User: The target is a DNA gyrase inhibitor from Eubacteriales.

Target sequence: MVEESSFSHGVTLDALDNAGKLITVENLDSFTVIYERKKGNYHQLPLEWCRFIEKYEHLATEETLYMECTIDDPTITDEDHCMYDLCQTVSSEQLVLKKNEHILLQNFQGGKYAAYHFKGFSQFLFMVYQEIFCRWFSKTGNQLDERRPIFDIYRLVGEDGYMEIDICFPLK

Starting nanobody, numbered sequentially along the chain: QVQLVESGGGLVQAGGSLRLSCAASGSRGLIRQIGWYRQAPGKQRELVAAIILFSPIEYADSVKGRFTLSRDNAKNTVYLQMNSLKPEDTAVYYCNVRLLRDYWGQGTQVTVSS

Modelled complex:
């Protein structure tokens, strides 16, 4: 057993085998977000988040969620480019007050989601997706609703790729 | 509703160690800051250590090299490992979580005797 701080360790393969304890099935209400669409390189993600959060801070409340949403159809095999949205939830009251700003909005349909409560280093995120698609769906009989986006709710982000996010998979 | 549950304080001899814990719950929002502050009698509350969004962990100069802030990957808990304690570290230690505003624990007393 490595005796280093738990903060310095990501999710192991053995921990992913127990991933069912990290997954909750939730019903989410529909919500509206402010978004900015980004393309390609995730190297700038922390800076892009800082700019996004600062830009829309005046619309944030204690109930605001910050999300990243992948736009590309996962069945497309091309190496071209992945687009993603940086998102901040907004209330209907705020939308009325800010109609004259150059703000892009989209609605997310509510419903049933599998939320994977990830805590660890970002280089292990790939393995979480493999666990969900290769094991959890088969084990539970759930199916991805391919008409709604997968999104990540950001809870905590430290230095060096440490993050705590809820990865939300829409279910039929 | 954000809830903070602190533990781990107490009385310890100078040179000793203590480990403080803070479990945070009740919000799904983005944590801008999470960590520990302390307040000694007659002094203002001061930052001890915090995880700050997209930033290195920040430590007060007076505790660098002696205190370590960490999180448990399996729990919603932040820890403050306090080593080489000095009488000057005597204070009430408060867990802090910041979303848009600050939330505070009730405080836990740390007393370091000579």
């Amino acid at each position: 057993m490595v005796e280093e701080s738990s903060f310095s360790h990501g999710v192991t393969l053995d921990a992913l085998d127990n991933a069912g304890k990290l997954i909750t099935v939730e019903n989410l209400d529909s919500f509206t977000v402010i978004y900015e669409r980004k393309k390609g390189n995730y190297h700038q993600l922390p800076l892009e988040w800082c700019r996004f959060i600062e830009k829309y801070e005046h619309l944030a409340t204690e109930e605001t969620l910050y999300m990243e949403c992948t736009i590309d159809d996962p069945t497309i095999t091309d190496e071209d480019h992945c687009m993603y949205d940086l998102c901040q939830t907004v209330s209907s009251e705020q939308l009325v007050l800010k109609k004259n700003e150059h703000i892009l909005l989209q609605n997310f349909q509510g419903g049933k989601y599998a939320a994977y409560h990830f805590k660890g280093f970002s280089q292990f995120l790939f393995m979480v997706y493999q666990e969900i698609f290769c094991r959890w769906f088969s084990k539970t009989g759930n199916q991805l609703d391919e008409r709604r986006p997968i999104f990540d709710i950001y809870r905590l982000v430290g230095e060096d790729g440490y993050m705590e996010i809820d990865i939300c998979f829409p279910l039929k | 509703q954000v809830q903070l549950v602190e533990s781990g304080g107490g009385l310890v001899q100078a040179g000793g160690s203590l480990r403080l814990s803070c479990a945070a719950s009740g919000s799904r929002g983005l944590i801008r800051q999470i960590g520990w502050y302390r307040q000694a009698p007659g002094k203002q509350r001061e930052l001890v250590a915090a995880i700050i969004l997209f930033s290195p962990i920040e430590y007060a100069d007076s505790v660098k090299g002696r205190f370590t802030l960490s999180r448990d990957n399996a729990k919603n808990t932040v820890y403050l490992q306090m080593n080489s304690l000095k009488p000057e570290d005597t204070a009430v230690y408060y867990c802090n979580v910041r979303l848009l505003r600050d939330y505070w624990g009730q405080g836990t007393q740390v007393t370091v005797s000579s």

Model: All structures here are models, and every statement about binding is a prediction drawn from them, not a measurement.

User: What does Ile34→Leu do? This CDR1 residue only grazes the target's Leu156.

Model: It is predicted to improve binding, so this design becomes the current lead. Leu34 still only grazes Leu156, and the binder's Arg71 stops packing against that residue, so the contacts don't explain the gain.

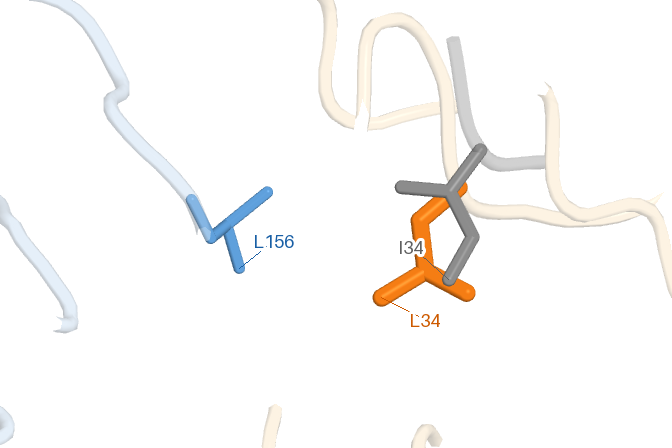
Ile34→Leu beside Leu156, with the old side chain gray, the new one orange and target residues blue. In every panel, a dashed line is a polar contact in that particular model; the description keeps to bonds found in a majority of the models.

User: What about Phe54→Ser in CDR2? The phenylalanine rests against the target's Pro46, Trp49, Cys50 and Val157, and shares a backbone hydrogen bond with Val157.

Model: Predicted affinity falls sharply. Serine merely brushes Pro46 and Val157, and the backbone bond is gone. A small polar side chain probably cannot cover this hydrophobic patch.

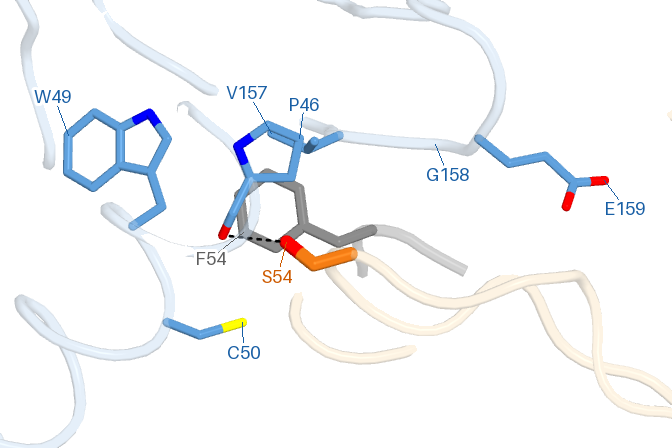
Phe54→Ser with the target's Pro46, Trp49, Cys50 and Val157.

User: And Phe54→Pro, replacing the same ring and its Val157 contact?

Model: That is predicted to destabilize the complex severely, and no reliable binding arrangement emerges. Proline lacks both the aromatic surface and a backbone NH, so it may compromise packing and hydrogen bonding together.

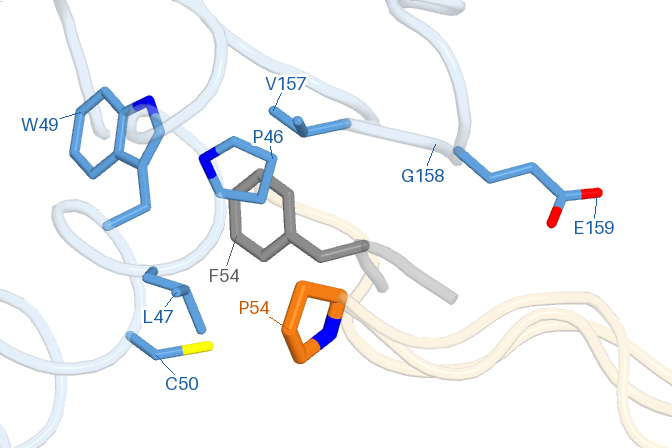
Phe54→Pro with the target's Pro46, Trp49, Cys50 and Val157.

User: In CDR1, Gly29 lightly touches the target's Thr64, Leu65, Tyr154 and Arg155. How does Gly29→Trp fare?

Model: It is predicted to be very damaging, and the nanobody cannot be placed with confidence. There may be no room for a side chain, or the loop may need a backbone shape that glycine adopts most easily.

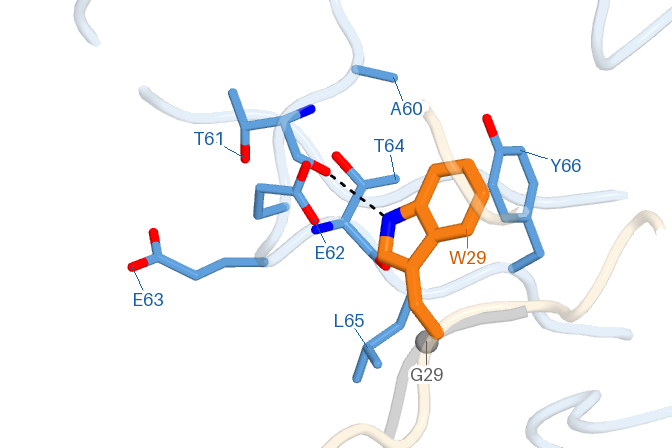
Gly29→Trp with target residues including Thr64, Leu65 and Tyr66.

User: What happens with Ile57→Leu in CDR2, where the isoleucine skims the target's Ser6?

Model: The replacement is predicted to be tolerated, with no clear gain, so the current lead stays. Leucine packs against the target's Phe7, but exchanging such similar hydrophobic side chains seems to matter little.

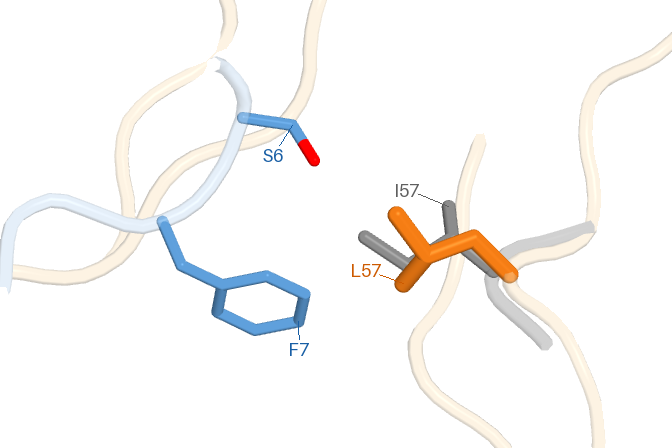
Ile57→Leu near the target's Ser6 and Phe7.

User: Leu99 in CDR3 has only slight contact with the target's Glu62. What does Leu99→Ala do?

Model: This design is predicted to bind more weakly. Alanine makes no consistent target contact, and the nanobody shifts. Its Ser27 loses a backbone hydrogen bond to the target's Arg155, while its Arg28 loses a salt bridge to Glu26 and packing against Leu65. Leu99 may therefore help position the binding loops.

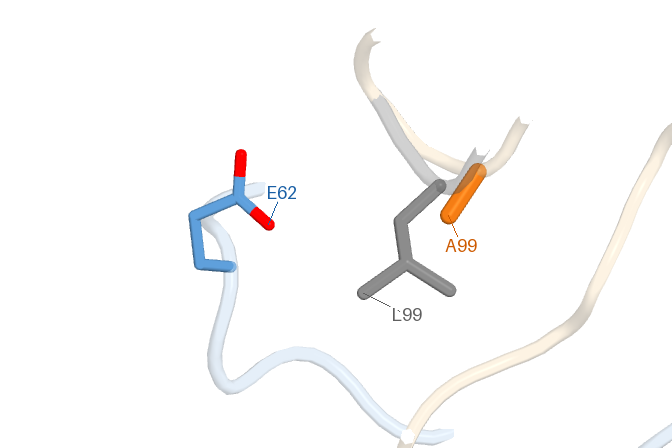
Leu99→Ala near the target's Glu62.

User: Arg32 in CDR1 forms a salt bridge with the target's Glu57 and a hydrogen bond with Tyr66. What about Arg32→His?

Model: It is predicted to impair binding greatly. Histidine makes neither interaction and just grazes the target's Ile53. The binder's Arg71 regains Leu156, but Ser27 and Arg28 lose the same contacts as in the previous design. These losses need not be the cause, since the polar ring itself may fit poorly here.

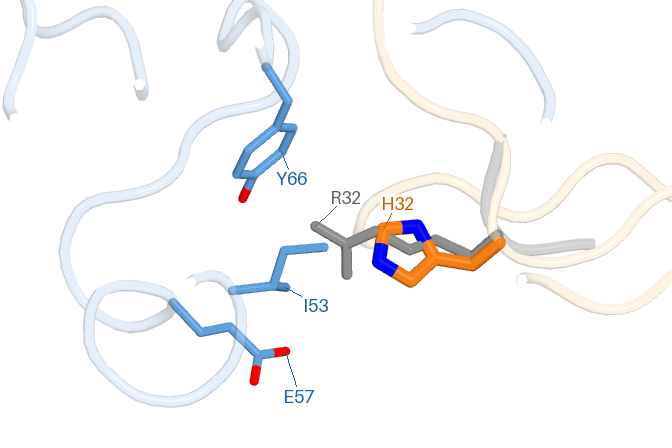
Arg32→His with the target's Ile53, Glu57 and Tyr66.

User: How about Leu53→Phe in CDR2? The leucine packs against the target's Val157.

Model: This is predicted to stabilize the complex, and the design, which also carries Leu34, becomes the current lead. Phe53 keeps Val157 and reaches Trp49, Cys50 and Ile53 on a target helix. The neighboring Phe54 trades Cys50 for Leu45 and Tyr154, and Leu34 now packs against Leu156.

The binder's Arg71 also no longer sits close to the target's like-charged Lys119, though Leu100 loses a backbone hydrogen bond to Glu62. The likely benefit is that two adjacent rings cover the hydrophobic patch more fully.

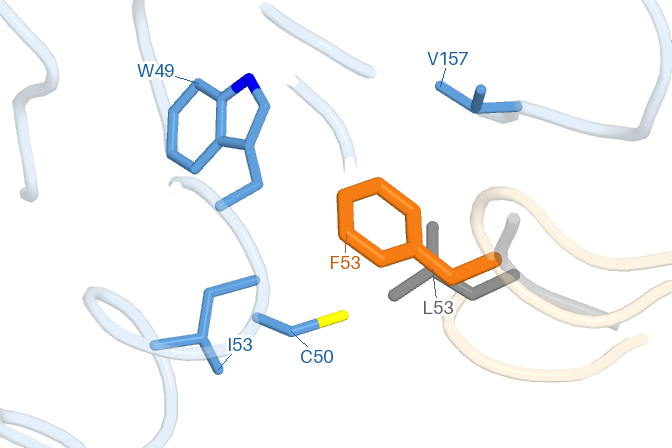
Leu53→Phe with the target's Trp49, Cys50, Ile53 and Val157.

User: Pro56 in CDR2 now just brushes the target's Glu159. What does Pro56→Tyr do?

Model: The design is predicted to bind much more weakly. Tyrosine does pack against Glu159, but Phe54 loses the target's Leu45 and Tyr154, and the binder's Ser70 loses the target's Ser6. Proline's rigid backbone may hold CDR2 in a useful shape.

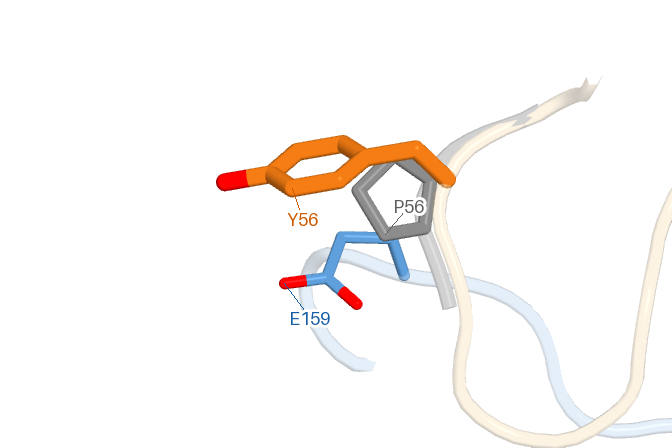
Pro56→Tyr beside the target's Glu159.

User: And Leu30→Ile in CDR1, where leucine lies against the target's Tyr66 and Tyr154?

Model: Predicted affinity falls steeply, with no dependable model of the complex. Isoleucine is just as hydrophobic but branches closer to the backbone, which suggests that this site is sensitive to shape.

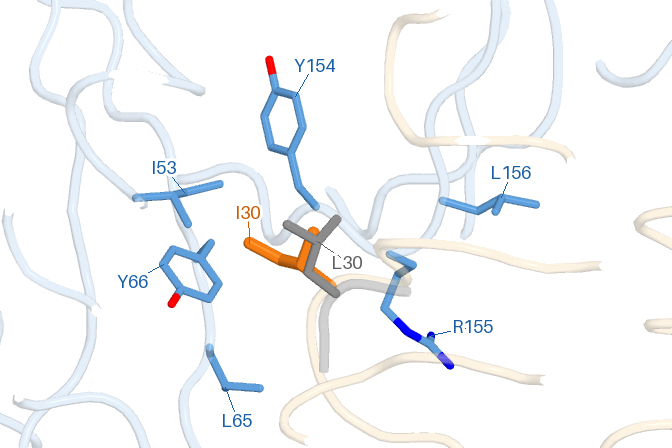
Leu30→Ile overlaid on the earlier design's pose, with the target's Tyr66, Tyr154 and Arg155.

User: What about Arg32→Leu, replacing the arginine that bonds to the target's Glu57 and Tyr66?

Model: Predicted binding is essentially unchanged, and the current lead keeps Arg32. Like histidine, leucine loses both interactions and only grazes the target's Ile53, and the same Ser27 and Arg28 contacts disappear. The salt bridge thus appears dispensable, at least with Phe53 present. The contacts don't explain why the two replacements differ.

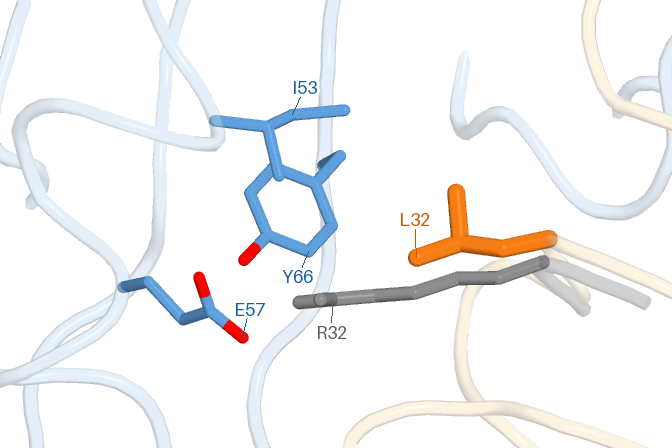
Arg32→Leu with the target's Ile53, Glu57 and Tyr66.

User: How does Gly29→Leu fare, given the glycine's light contact with the target's Thr64, Leu65, Tyr154 and Arg155?

Model: It is predicted to destabilize the complex badly, leaving its arrangement uncertain. Leucine is smaller than tryptophan yet has the same outcome, which again points to tight space or a need for glycine's flexibility.

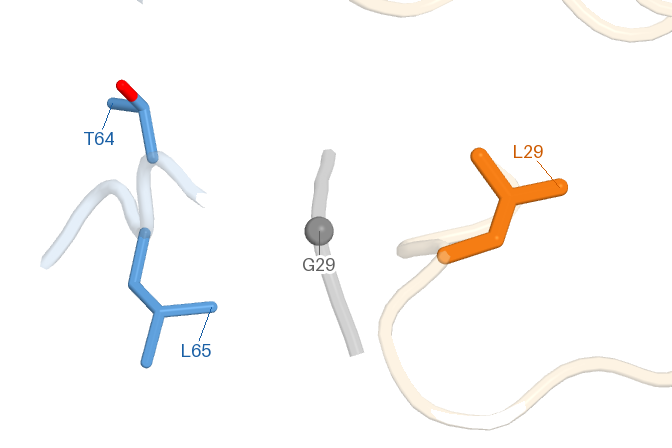
Gly29→Leu overlaid on the earlier design's pose, with the target's Thr64 and Leu65.

User: Ile31 in CDR1 packs against the target's Leu156 and pairs its backbone with that of Arg155. What does Ile31→Tyr do?

Model: It is predicted to impair binding severely, and no convincing placement is found. The larger ring may crowd Leu156 and keep the two backbones from meeting.

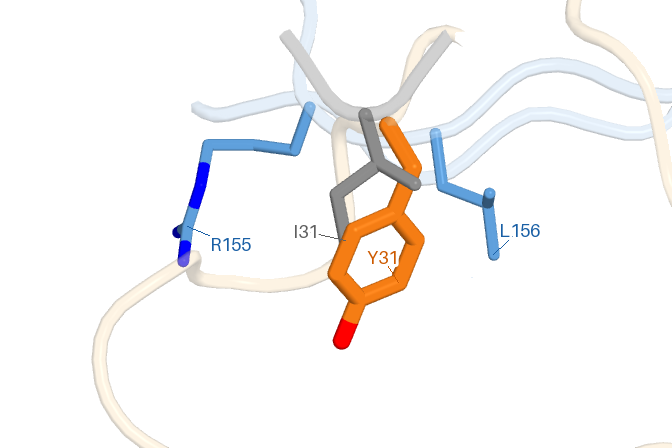
Ile31→Tyr overlaid on the earlier design's pose, with the target's Arg155 and Leu156.

User: What happens with Pro56→Asp, where the proline lightly touches the target's Glu159?

Model: This is predicted to be highly damaging. Aspartate puts a negative charge near Glu159. Leu34 also loses its packing against Leu156, and the binder's Ser70 and Arg71 lose contacts with the target's Ser6. Repulsion may contribute, but uncharged tyrosine also fares poorly, so losing proline's rigidity is the likelier shared cause.

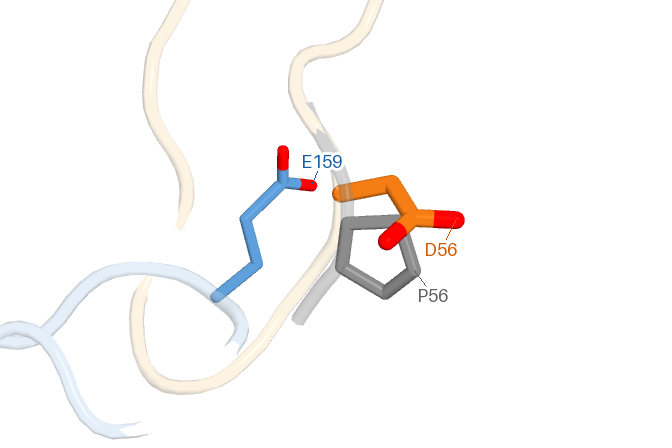
Pro56→Asp beside the target's Glu159.

User: And Leu30→Glu, replacing the leucine against the target's Tyr66 and Tyr154?

Model: Much weaker binding is predicted, without a trustworthy arrangement of the two proteins. Burying a charge against aromatic rings is probably costly. Taken with the isoleucine result, this suggests that the site needs both leucine's nonpolar character and its shape.

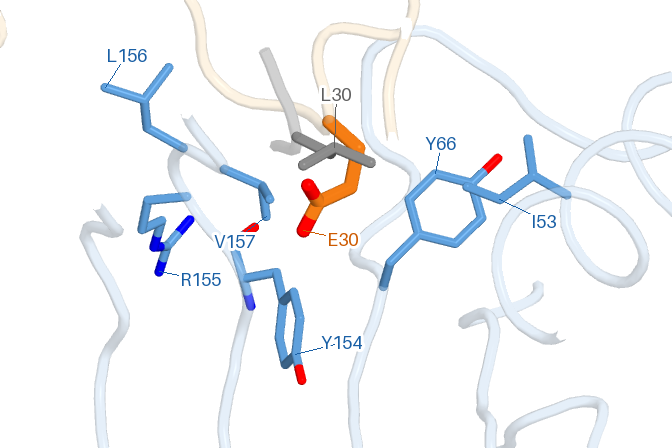
Leu30→Glu overlaid on the earlier design's pose, with the target's Tyr66, Tyr154 and Arg155.

User: In the current lead, Ile57 packs against the target's Phe7. What does Ile57→Leu do in this setting?

Model: Predicted affinity again stays about level, so Ile57 remains. Leucine keeps the Phe7 contact and adds a backbone hydrogen bond to the target's Glu159, while the binder's Asn73 loses hydrogen bonds to the target's Ser8. These changes may roughly cancel.

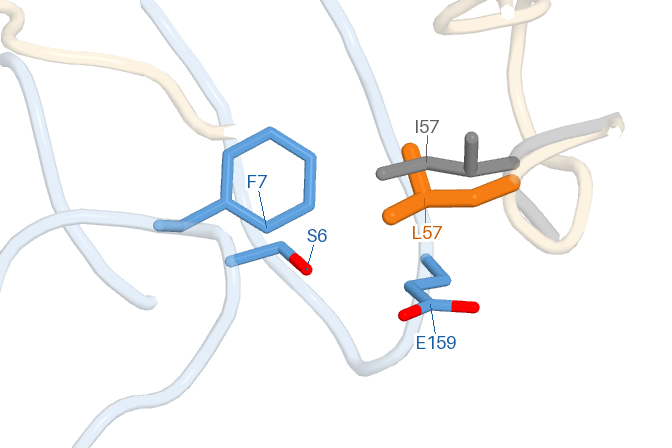
Ile57→Leu with the target's Ser6, Phe7 and Glu159.

User: Which design is best overall?

Model: The one combining Ile34→Leu and Leu53→Phe. It is predicted to bind far more tightly than the starting nanobody, and its interface is modeled with confidence.

Its sequence is: QVQLVESGGGLVQAGGSLRLSCAASGSRGLIRQLGWYRQAPGKQRELVAAIIFFSPIEYADSVKGRFTLSRDNAKNTVYLQMNSLKPEDTAVYYCNVRLLRDYWGQGTQVTVSS

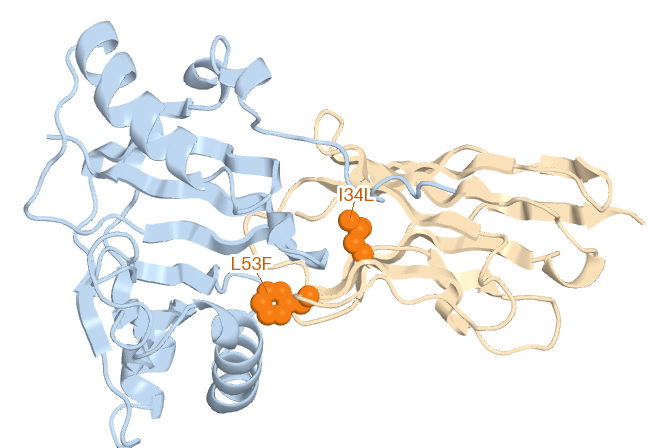
The whole final complex, with the target pale blue, the binder pale orange and the side chains that differ from the start as orange spheres.

User: What does this target want from a binder?

Model: The predictions favor aromatic rings at binder positions 53 and 54, covering the hydrophobic patch around the target's Pro46, Trp49, Cys50 and Val157, with proline at 56 apparently supporting that loop. In CDR1 they favor glycine at 29, leucine at 30 against Tyr66 and Tyr154, and isoleucine at 31 and leucine at 34 against Leu156. The binder's Ile31 and Phe54 also pair their backbones with the target strand at Arg155 and Val157. Leucine is preferred over alanine at 99, while 57 accepts isoleucine or leucine, and 32 arginine or leucine.

Polar contacts surround this core in the model. The binder's Arg28 forms salt bridges with Glu26 and Asp166, its Arg71 with Glu164, and its CDR3 hydrogen-bonds to Glu62, while framework residues meet the target's Ser6 to Ser8. None of these binder residues is varied, so their importance is uncertain.

The predictions argue against bulk at 29 or 31, isoleucine or a negative charge at 30, histidine at 32, and giving up the ring at 54 or the proline at 56.